# Reading a nanobody's interface with a DUF1636 protein

The starting design is a 126-residue nanobody, modelled against a DUF1636 domain-containing protein from Alphaproteobacteria and sitting on it mainly through the CDR3 loop. Every structure and binding effect described here comes from computer prediction, not measurement.

Target sequence: MTAACMQGCTRSVALSVRAPGKMAYLFGETGIADVVDIVTFIEMYSASPDGDLADARPLGQLRFKAIARIPA

Starting nanobody: QVQLQESGGGLVQAGGSLRLSCAASGGTSSDYTMAWFRQAPGKAREFAAGIAASDSYTDYEDSVKGRFTISRDNAKNTMYLQMNSLKPEDTAVYYCAASSWDIRSRIRSEDYYDYWGKGTQVTVSS

Folding the sequences together gives this model.
Amino acid sequence: MTAACMQGCTRSVALSVRAPGKMAYLFGETGIADVVDIVTFIEMYSASPDGDLADARPLGQLRFKAIARIPA
Amino acid sequence: QVQLQESGGGLVQAGGSLRLSCAASGGTSSDYTMAWFRQAPGKAREFAAGIAASDSYTDYEDSVKGRFTISRDNAKNTMYLQMNSLKPEDTAVYYCAASSWDIRSRIRSEDYYDYWGKGTQVTVSS
Repeated sequence: MTAACMQGCTRSVALSVRAPGKMAYLFGETGIADVVDIVTFIEMYSASPDGDLADARPLGQLRFKAIARIPA
Repeated sequence: QVQLQESGGGLVQAGGSLRLSCAASGGTSSDYTMAWFRQAPGKAREFAAGIAASDSYTDYEDSVKGRFTISRDNAKNTMYLQMNSLKPEDTAVYYCAASSWDIRSRIRSEDYYDYWGKGTQVTVSS
């Protein structure tokens, strides 16, 4: 599983999360206010065999920052 | 886990109007991007109209623009499709769909939606 912060985490950044055989996710405009929700996402993603998270409600505001869900 | 139930379909003469309802249960409708898709006989299911989470954005397929209006009543946990100036070409099974993700570039894509109703038939006669 790979997650990358392309800018400093104290500013708005793009976040890409992917793993072999799993759905890939791209989030935009993430910042320090999203850290708790990003941790929740990583936990859910890690527990998901295909990475396809149908219920995004536990992610709070992060689900509104998703740019793409990309099938494996 | 949201469940969706459509209602309001039926037979109507061309030029008439119908309002479809999609009642949500097991979830709060304003948390979801929701859409109407329709499937005419012998055709693939196609996007008709969509409304983003918290009613922040609406989108319409070109052939229904100006005639169909999508809306949501959060107090009733229900999405609506007001269909005016109906044509025989609007005859289809209409499906309500929902996604807990809010990706505007994907609002028209069938595979974006994780939750679906069973559909309601709309028949427009000459």

Residues are numbered sequentially along each chain, without an antibody numbering scheme. In CDR3, the nanobody's Trp101 nestles among the target's Tyr25, Phe27, Phe41, Ala56, Leu59, Arg63, Ala66 and Arg69, and hydrogen-bonds to the backbone of Leu53. Beside it, Ser100 meets the target loop at Ala54–Ala56, Asp102 touches the target's Phe64, and Ile103 lies along the target strand leading to Arg69.

The nanobody's Asp114 forms a salt bridge with that arginine, and its Tyr115 hydrogen-bonds to the backbone of the target's Ala54. From CDR1, Asp31 pairs with the target's Arg63 and Tyr32 with its Arg57. Each variant is built on the running best, initially this design, and compared with it.

## CDR3 and the target's Ala54–Arg57 loop

Does S100D make the nanobody a weaker binder? Yes, it is predicted to be weaker. The nanobody's Ser100 hydrogen-bonds to the backbone of the target's Ala54 and Ala56 and rests against Asp55 and Ala56. With aspartate, no reliable bound arrangement emerges. A negative charge near Asp55 may contribute, but the branched side chain could simply fit poorly where a small hydroxyl sits.

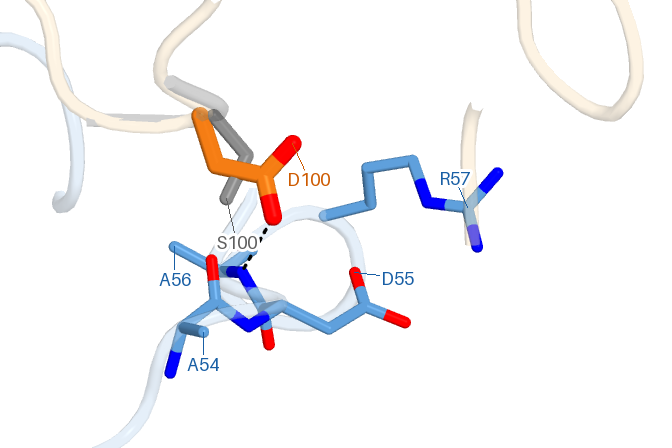
S100D beside the target's Ala54–Arg57, with the old side chain in gray, the new one in orange and target residues in blue. The close-ups each come from a single predicted structure, whose polar contacts are dashed; the text goes by what most predictions agree on, which may be fewer bonds.

Does S29V+S100Y outperform the running best? No, their predicted binding is alike. Position 29 in CDR1 makes no lasting contact with either side chain. Tyr100 gives up serine's hydrogen bonds but gains others to the target's Arg57 and Arg63, and lies against Asp55–Arg57. The nanobody's Tyr32, Trp101 and Tyr115 each lose a contact, so gains and losses may cancel.

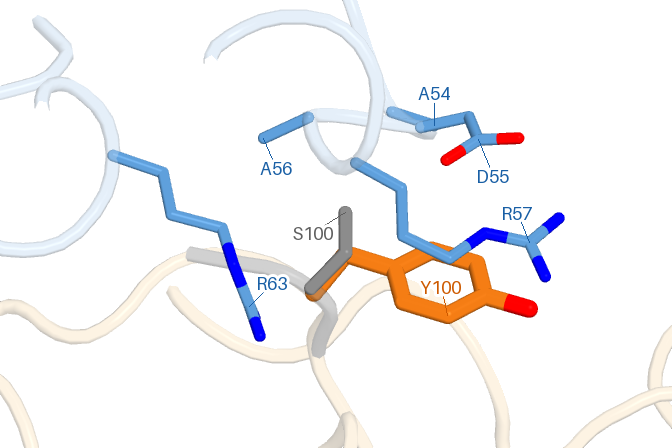
S100Y with the target's Ala54–Arg57 and Arg63.

Does S100H+W101V send binding up, down or leave it flat? Down, by prediction. The variant has no dependable pose. Valine is much too small to span the target surface covered by the nanobody's Trp101 and has no side-chain hydrogen-bond donor. That makes it a natural suspect, although this pair alone cannot assign blame.

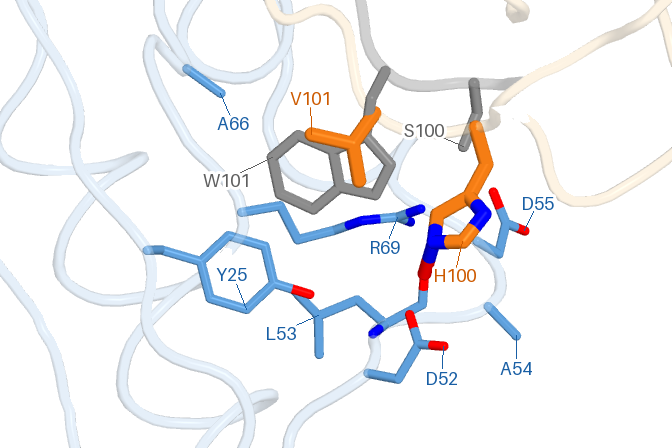
S100H+W101V near the target's Tyr25, Asp52–Asp55, Ala66 and Arg69.

With S100H alone, is binding increased, decreased or unchanged? Essentially unchanged in the model. The nanobody's His100 trades serine's hydrogen bonds for packing on the target's Arg57 and a bond from its own backbone to Arg63, while contacts shift elsewhere. Since histidine is tolerated, the preceding setback points to W101V.

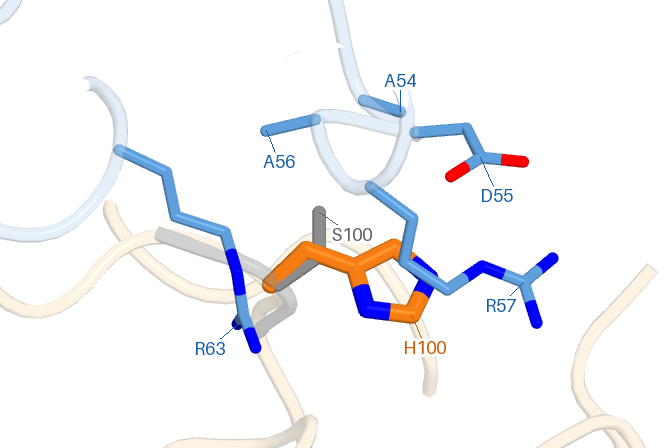
S100H with the target's Ala54–Arg57 and Arg63.

## CDR3 beside the target's Phe64 and Arg69

Does D102I weaken binding? No, predicted binding stays about the same. The nanobody's Asp102 touches only the target's Phe64. Isoleucine keeps that contact, leans on Arg63 and forms a backbone-to-backbone hydrogen bond with it. A greasy side chain seems a natural partner for phenylalanine, yet the added contacts bring no clear gain.

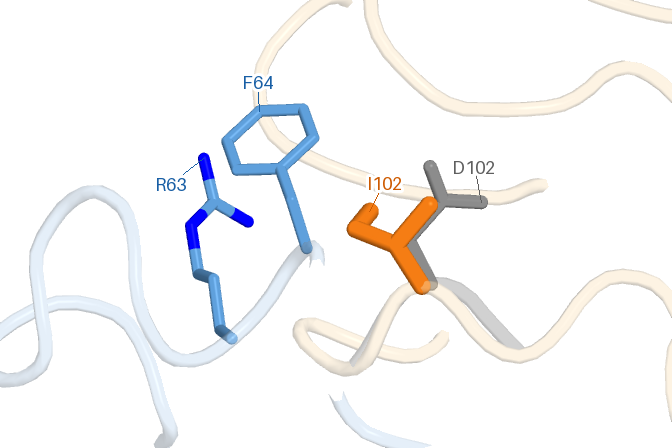
D102I beside the target's Arg63 and Phe64.

Does T58I+D102E outperform the running best? Yes, it is predicted to bind better, and both replacements are carried forward. Position 58 in CDR2 has no persistent target contact before or after. Glu102 still rests on the target's Phe64 and adds a main-chain hydrogen bond with Arg63, while the nanobody's Ser100 loses touch with Asp55. Isoleucine made the same new bond without benefit, so that bond is unlikely to be the whole explanation. Neither replacement can be credited alone.

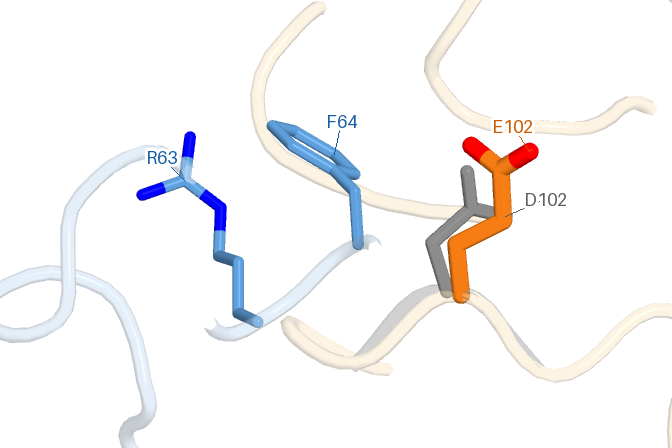
D102E beside the target's Arg63 and Phe64.

Up, down or flat: how does D114R affect binding? The prediction is down. The nanobody's Asp114 touches the target's Ala54 and sits between opposite charges, bridging to Arg69 while lying close to Asp52. Arginine might seem a good partner for Asp52, but no convincing complex is found. Attraction to Arg69 appears to be the more valuable interaction.

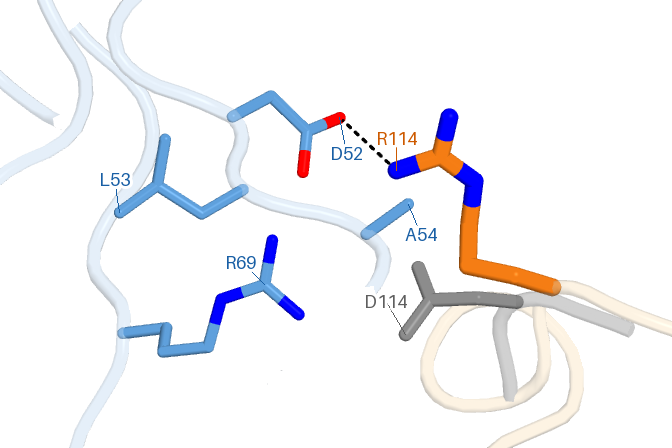
D114R among the target's Asp52, Leu53, Ala54 and Arg69.

## Around the target's Arg57 and Arg63

Does S100Y, on this running best, increase binding, decrease it or leave it unchanged? Computed binding is about unchanged. Tyr100 again exchanges serine's hydrogen bonds for bonds to the target's Arg57 and Arg63. The nanobody's Tyr32 loses both its packing and its hydrogen bond with Arg57, suggesting that the two tyrosines compete for one partner.

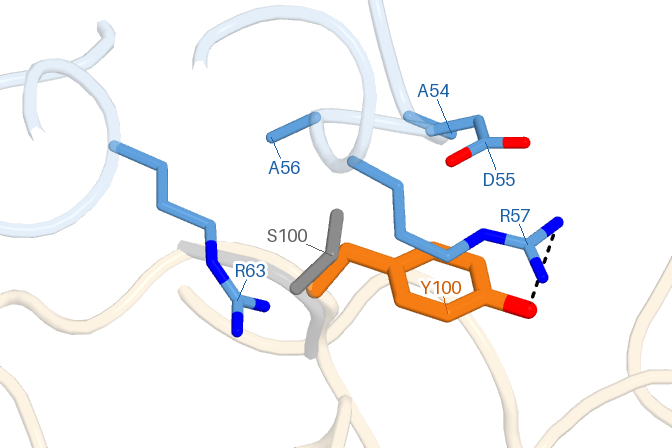
S100Y against the target's Ala54–Arg57 and Arg63.

Does S100G+E102Y make a weaker binder? No, it is expected to bind about as well. Gly100 only grazes the target's Ala54, Ala56 and Arg63. Tyr102 keeps the contact with Phe64 but drops the main-chain bond to Arg63, while the nanobody's Asp31 gains a backbone bond to that arginine. Serine's hydroxyl is evidently dispensable in this pairing, though one replacement could be compensating for the other.

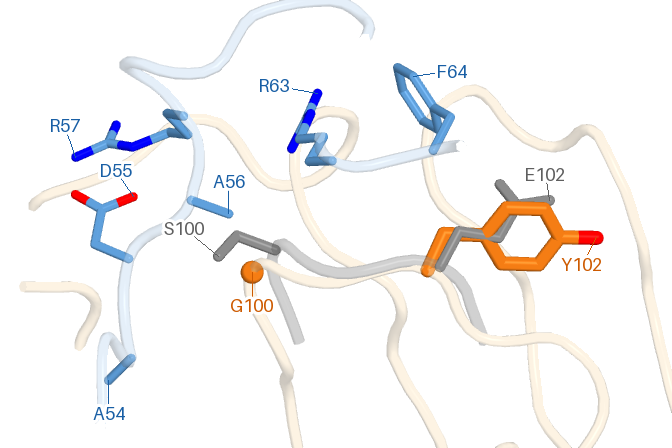
S100G+E102Y with the target's Ala54–Arg57, Arg63 and Phe64.

Does S100N outperform the running best? No, it underperforms in the prediction. Serine's hydrogen bonds to the target's Ala54 and Ala56 give way to a complex with no well-defined pose. Asparagine is neutral, so charge cannot explain both this result and that of aspartate. Nor can bulk, since histidine and tyrosine are accommodated. The short, branched polar shape shared by asparagine and aspartate may be the problem.

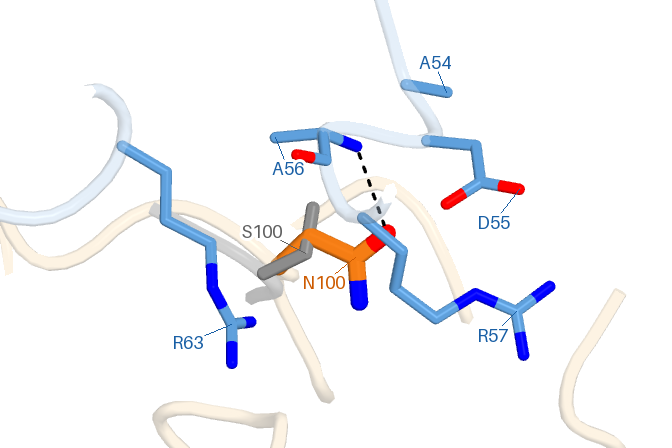
S100N near the target's Ala54–Arg57 and Arg63.

Is binding up, down or flat with D31F? Flat, as modelled. In CDR1, Asp31 lies against the target's Arg57 and Arg63 and forms a salt bridge with the latter. Phe31 keeps both packing contacts and hydrogen-bonds to Arg63 through its backbone. Aromatic rings can sit favorably against arginine, which may offset the lost charge pair.

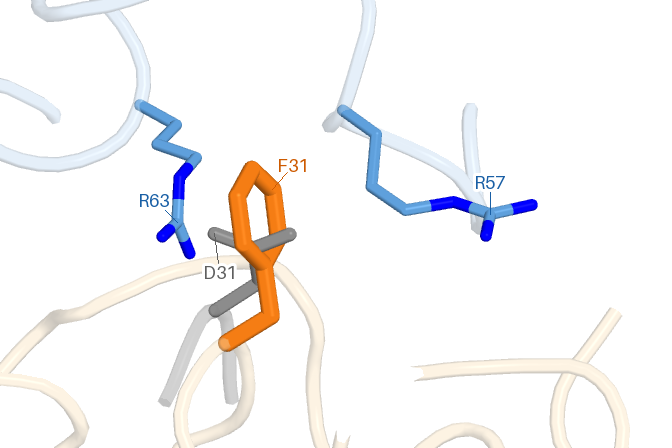
D31F beside the target's Arg57 and Arg63.

## The hydrophobic patch and neighboring strand

Is binding increased, decreased or unchanged by W101F? Predicted binding is decreased. The nanobody's Phe101 keeps most of tryptophan's neighbors and touches the target's Leu53, but it no longer reaches Phe41 or hydrogen-bonds to the Leu53 backbone. Together with the valine variant, this suggests that the site needs the larger indole ring, its NH donor, or both.

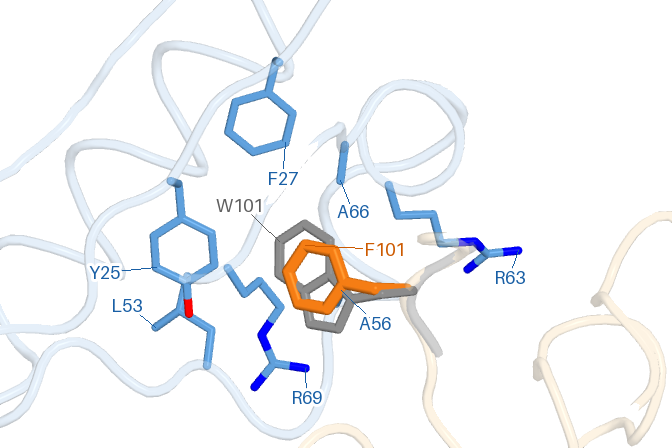
W101F among the target's Tyr25, Phe27, Leu53, Ala56, Arg63, Ala66 and Arg69.

Does I103V+D114W weaken the nanobody's binding? Yes, it is predicted to be far weaker. No trustworthy pose remains. Valine shortens the side chain that lies along the target's Ala66–Arg69, and tryptophan puts a bulky neutral ring in place of the acid paired with Arg69. Both disturb contacts with the same strand, but their shares of the loss cannot be separated.

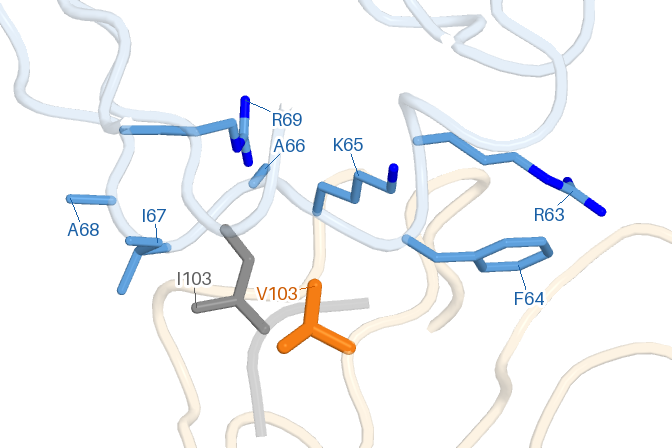
I103V alongside the target's Arg63–Arg69.

## The periphery of the interface

Does Y57T outperform the running best? Yes, it does in the prediction, and it is kept. Neither tyrosine nor threonine at this CDR2 position holds a contact with the target. Elsewhere, the nanobody's Ser54 comes to rest on the target's Phe64, and its Asp31 swaps packing on Arg63 for a backbone hydrogen bond. Removing the large ring may let the loops settle differently, but the contacts do not establish a cause.

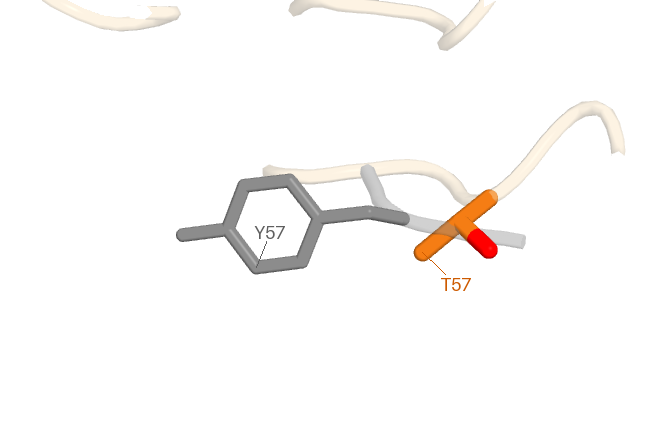
Y57T, with no target residue near enough to be drawn.

Up, down or flat: what does Y112D do to binding? Predicted binding goes up, and this replacement also joins the running best. Both tyrosine and aspartate at this CDR3 position merely brush the target's Arg69, so direct contacts do not explain the gain. An additional negative charge near the arginine could help through longer-range attraction.

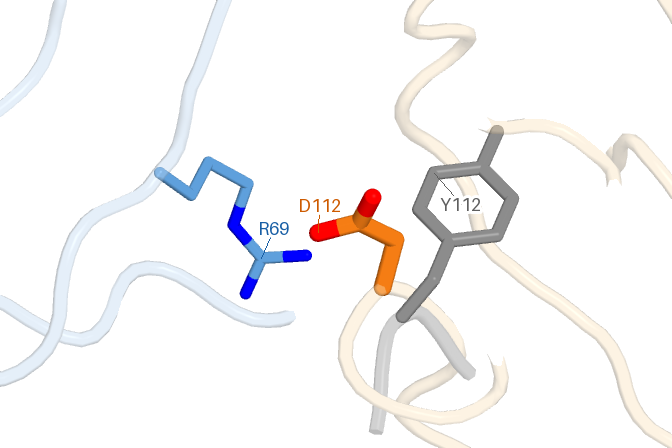
Y112D near the target's Arg69.

## The polar side chains of CDR3

Does E102Q leave binding increased, decreased or unchanged? Decreased, according to the model. Gln102 preserves the contact with the target's Phe64 and the main-chain bond with Arg63. The nanobody's Ile103 slips off the target's Ala68, and its Gln1 touches Asp55. Losing a negative charge near Arg63 might matter, but neutral isoleucine and tyrosine were tolerated in earlier settings, so the cause remains uncertain.

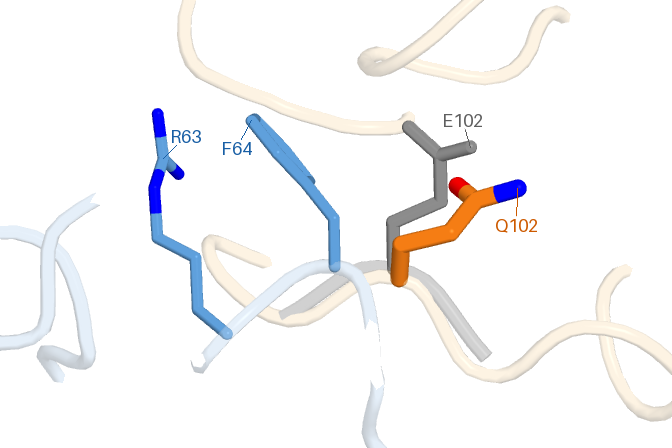
E102Q beside the target's Arg63 and Phe64.

Does E102Q+D114R make a weaker binder than the running best? Yes, weaker by prediction. Gln102 again keeps glutamate's contacts. Arg114 forms a salt bridge with the target's Asp52 but now faces the like charge of Arg69. The nanobody's Ala53 and Arg104 gain contacts, while its Ile103 loses the target's Ala68. Each replacement has already been unfavorable alone, and the new charge pair does not rescue the combination.

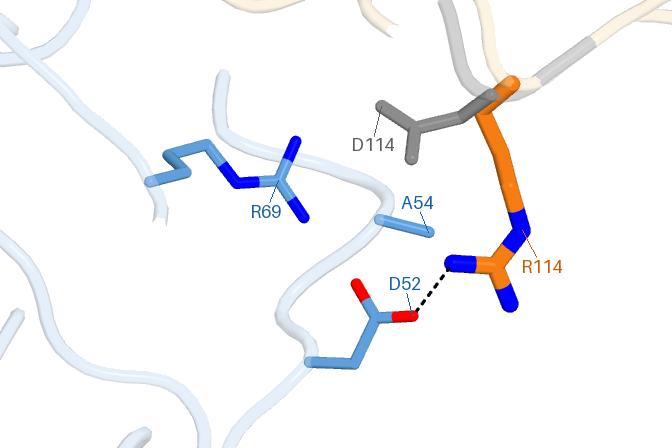
D114R with the target's Asp52, Ala54 and Arg69.

Does S100Y outperform the present running best? No, here it is predicted to underperform. The nanobody's Ser100 now has its own backbone bond to the target's Arg63, so tyrosine adds less while still sacrificing the bonds to Ala54 and Ala56. It gains Arg57, but the nanobody's Tyr32 stops packing there and its Ile103 leaves the target's Ala68. An even trade in one background can apparently become a loss in another.

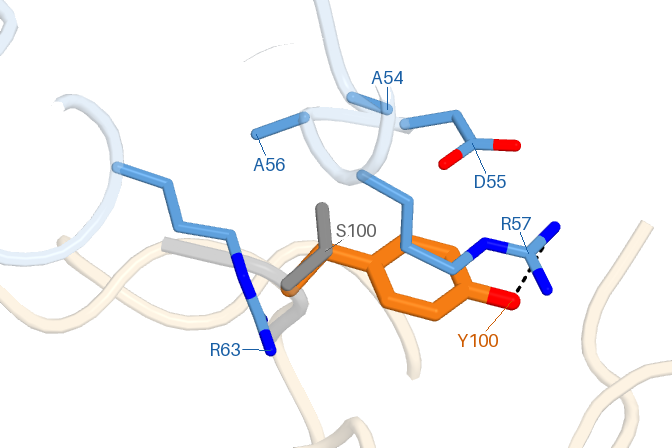
S100Y beside the target's Ala54–Arg57 and Arg63.

Does D114N move binding up, down or leave it flat? Down, as computed. The nanobody's Asn114 still touches the target's Ala54 and removes the repulsion from Asp52, but its link to Arg69 is reduced from a salt bridge to a hydrogen bond. With shape nearly preserved, this is the clearest hint that the negative charge itself matters.

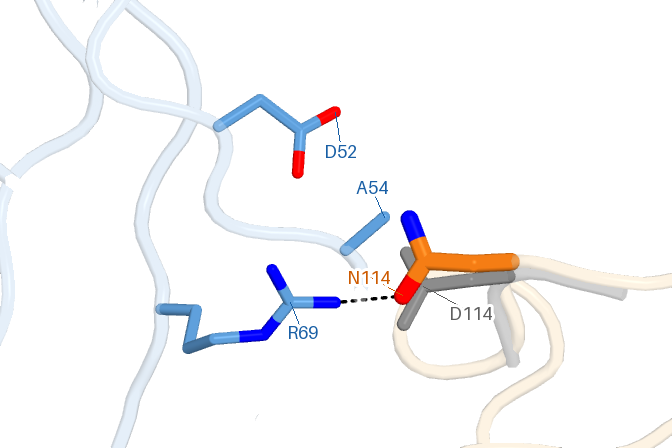
D114N among the target's Asp52, Ala54 and Arg69.

## The complex as a whole

The best design carries Y57T+T58I+D102E+Y112D. It is predicted to bind far better than the starting nanobody, with moderate confidence in the modelled interface.

Final nanobody: QVQLQESGGGLVQAGGSLRLSCAASGGTSSDYTMAWFRQAPGKAREFAAGIAASDSTIDYEDSVKGRFTISRDNAKNTMYLQMNSLKPEDTAVYYCAASSWEIRSRIRSEDDYDYWGKGTQVTVSS

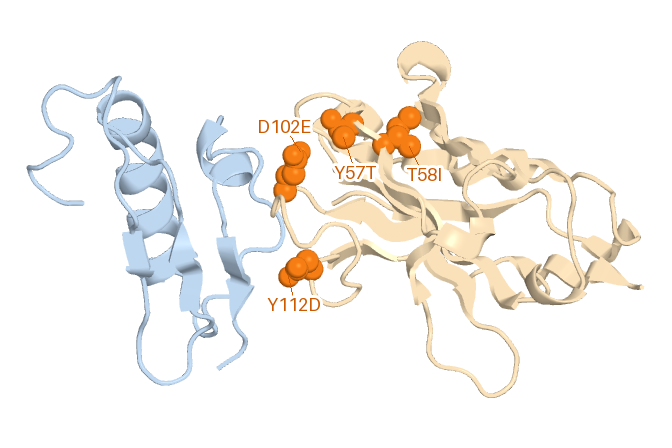
The final complex, with the target in pale blue, the nanobody in pale orange and the side chains that differ from the start as orange spheres.

The predictions favor an interface built around the nanobody's Trp101, reaching the target's Tyr25, Phe27 and Phe41 and bonding to the Leu53 backbone. Ile103 supplies hydrophobic packing along the target's Ala66–Arg69, although it is never tested alone. Position 114 favors an acid facing the target's Arg69, even with Asp52 close by.

At the nanobody's position 100, serine suits the target loop and leaves Arg57 available to Tyr32. Position 102 accepts varied side chains against the target's Phe64, with glutamate preferred over glutamine, and position 31 accepts an acid or an aromatic ring. The final model also has a salt bridge from the nanobody's Arg104 to the target's Glu29. Away from the main contacts, the predictions favor the nanobody's Thr57 and Asp112, with Ile58 supported only alongside Glu102.

They argue against shrinking Trp101, neutralizing or reversing the charge at 114, and placing aspartate or asparagine at 100, where larger rings also bring no predicted advantage.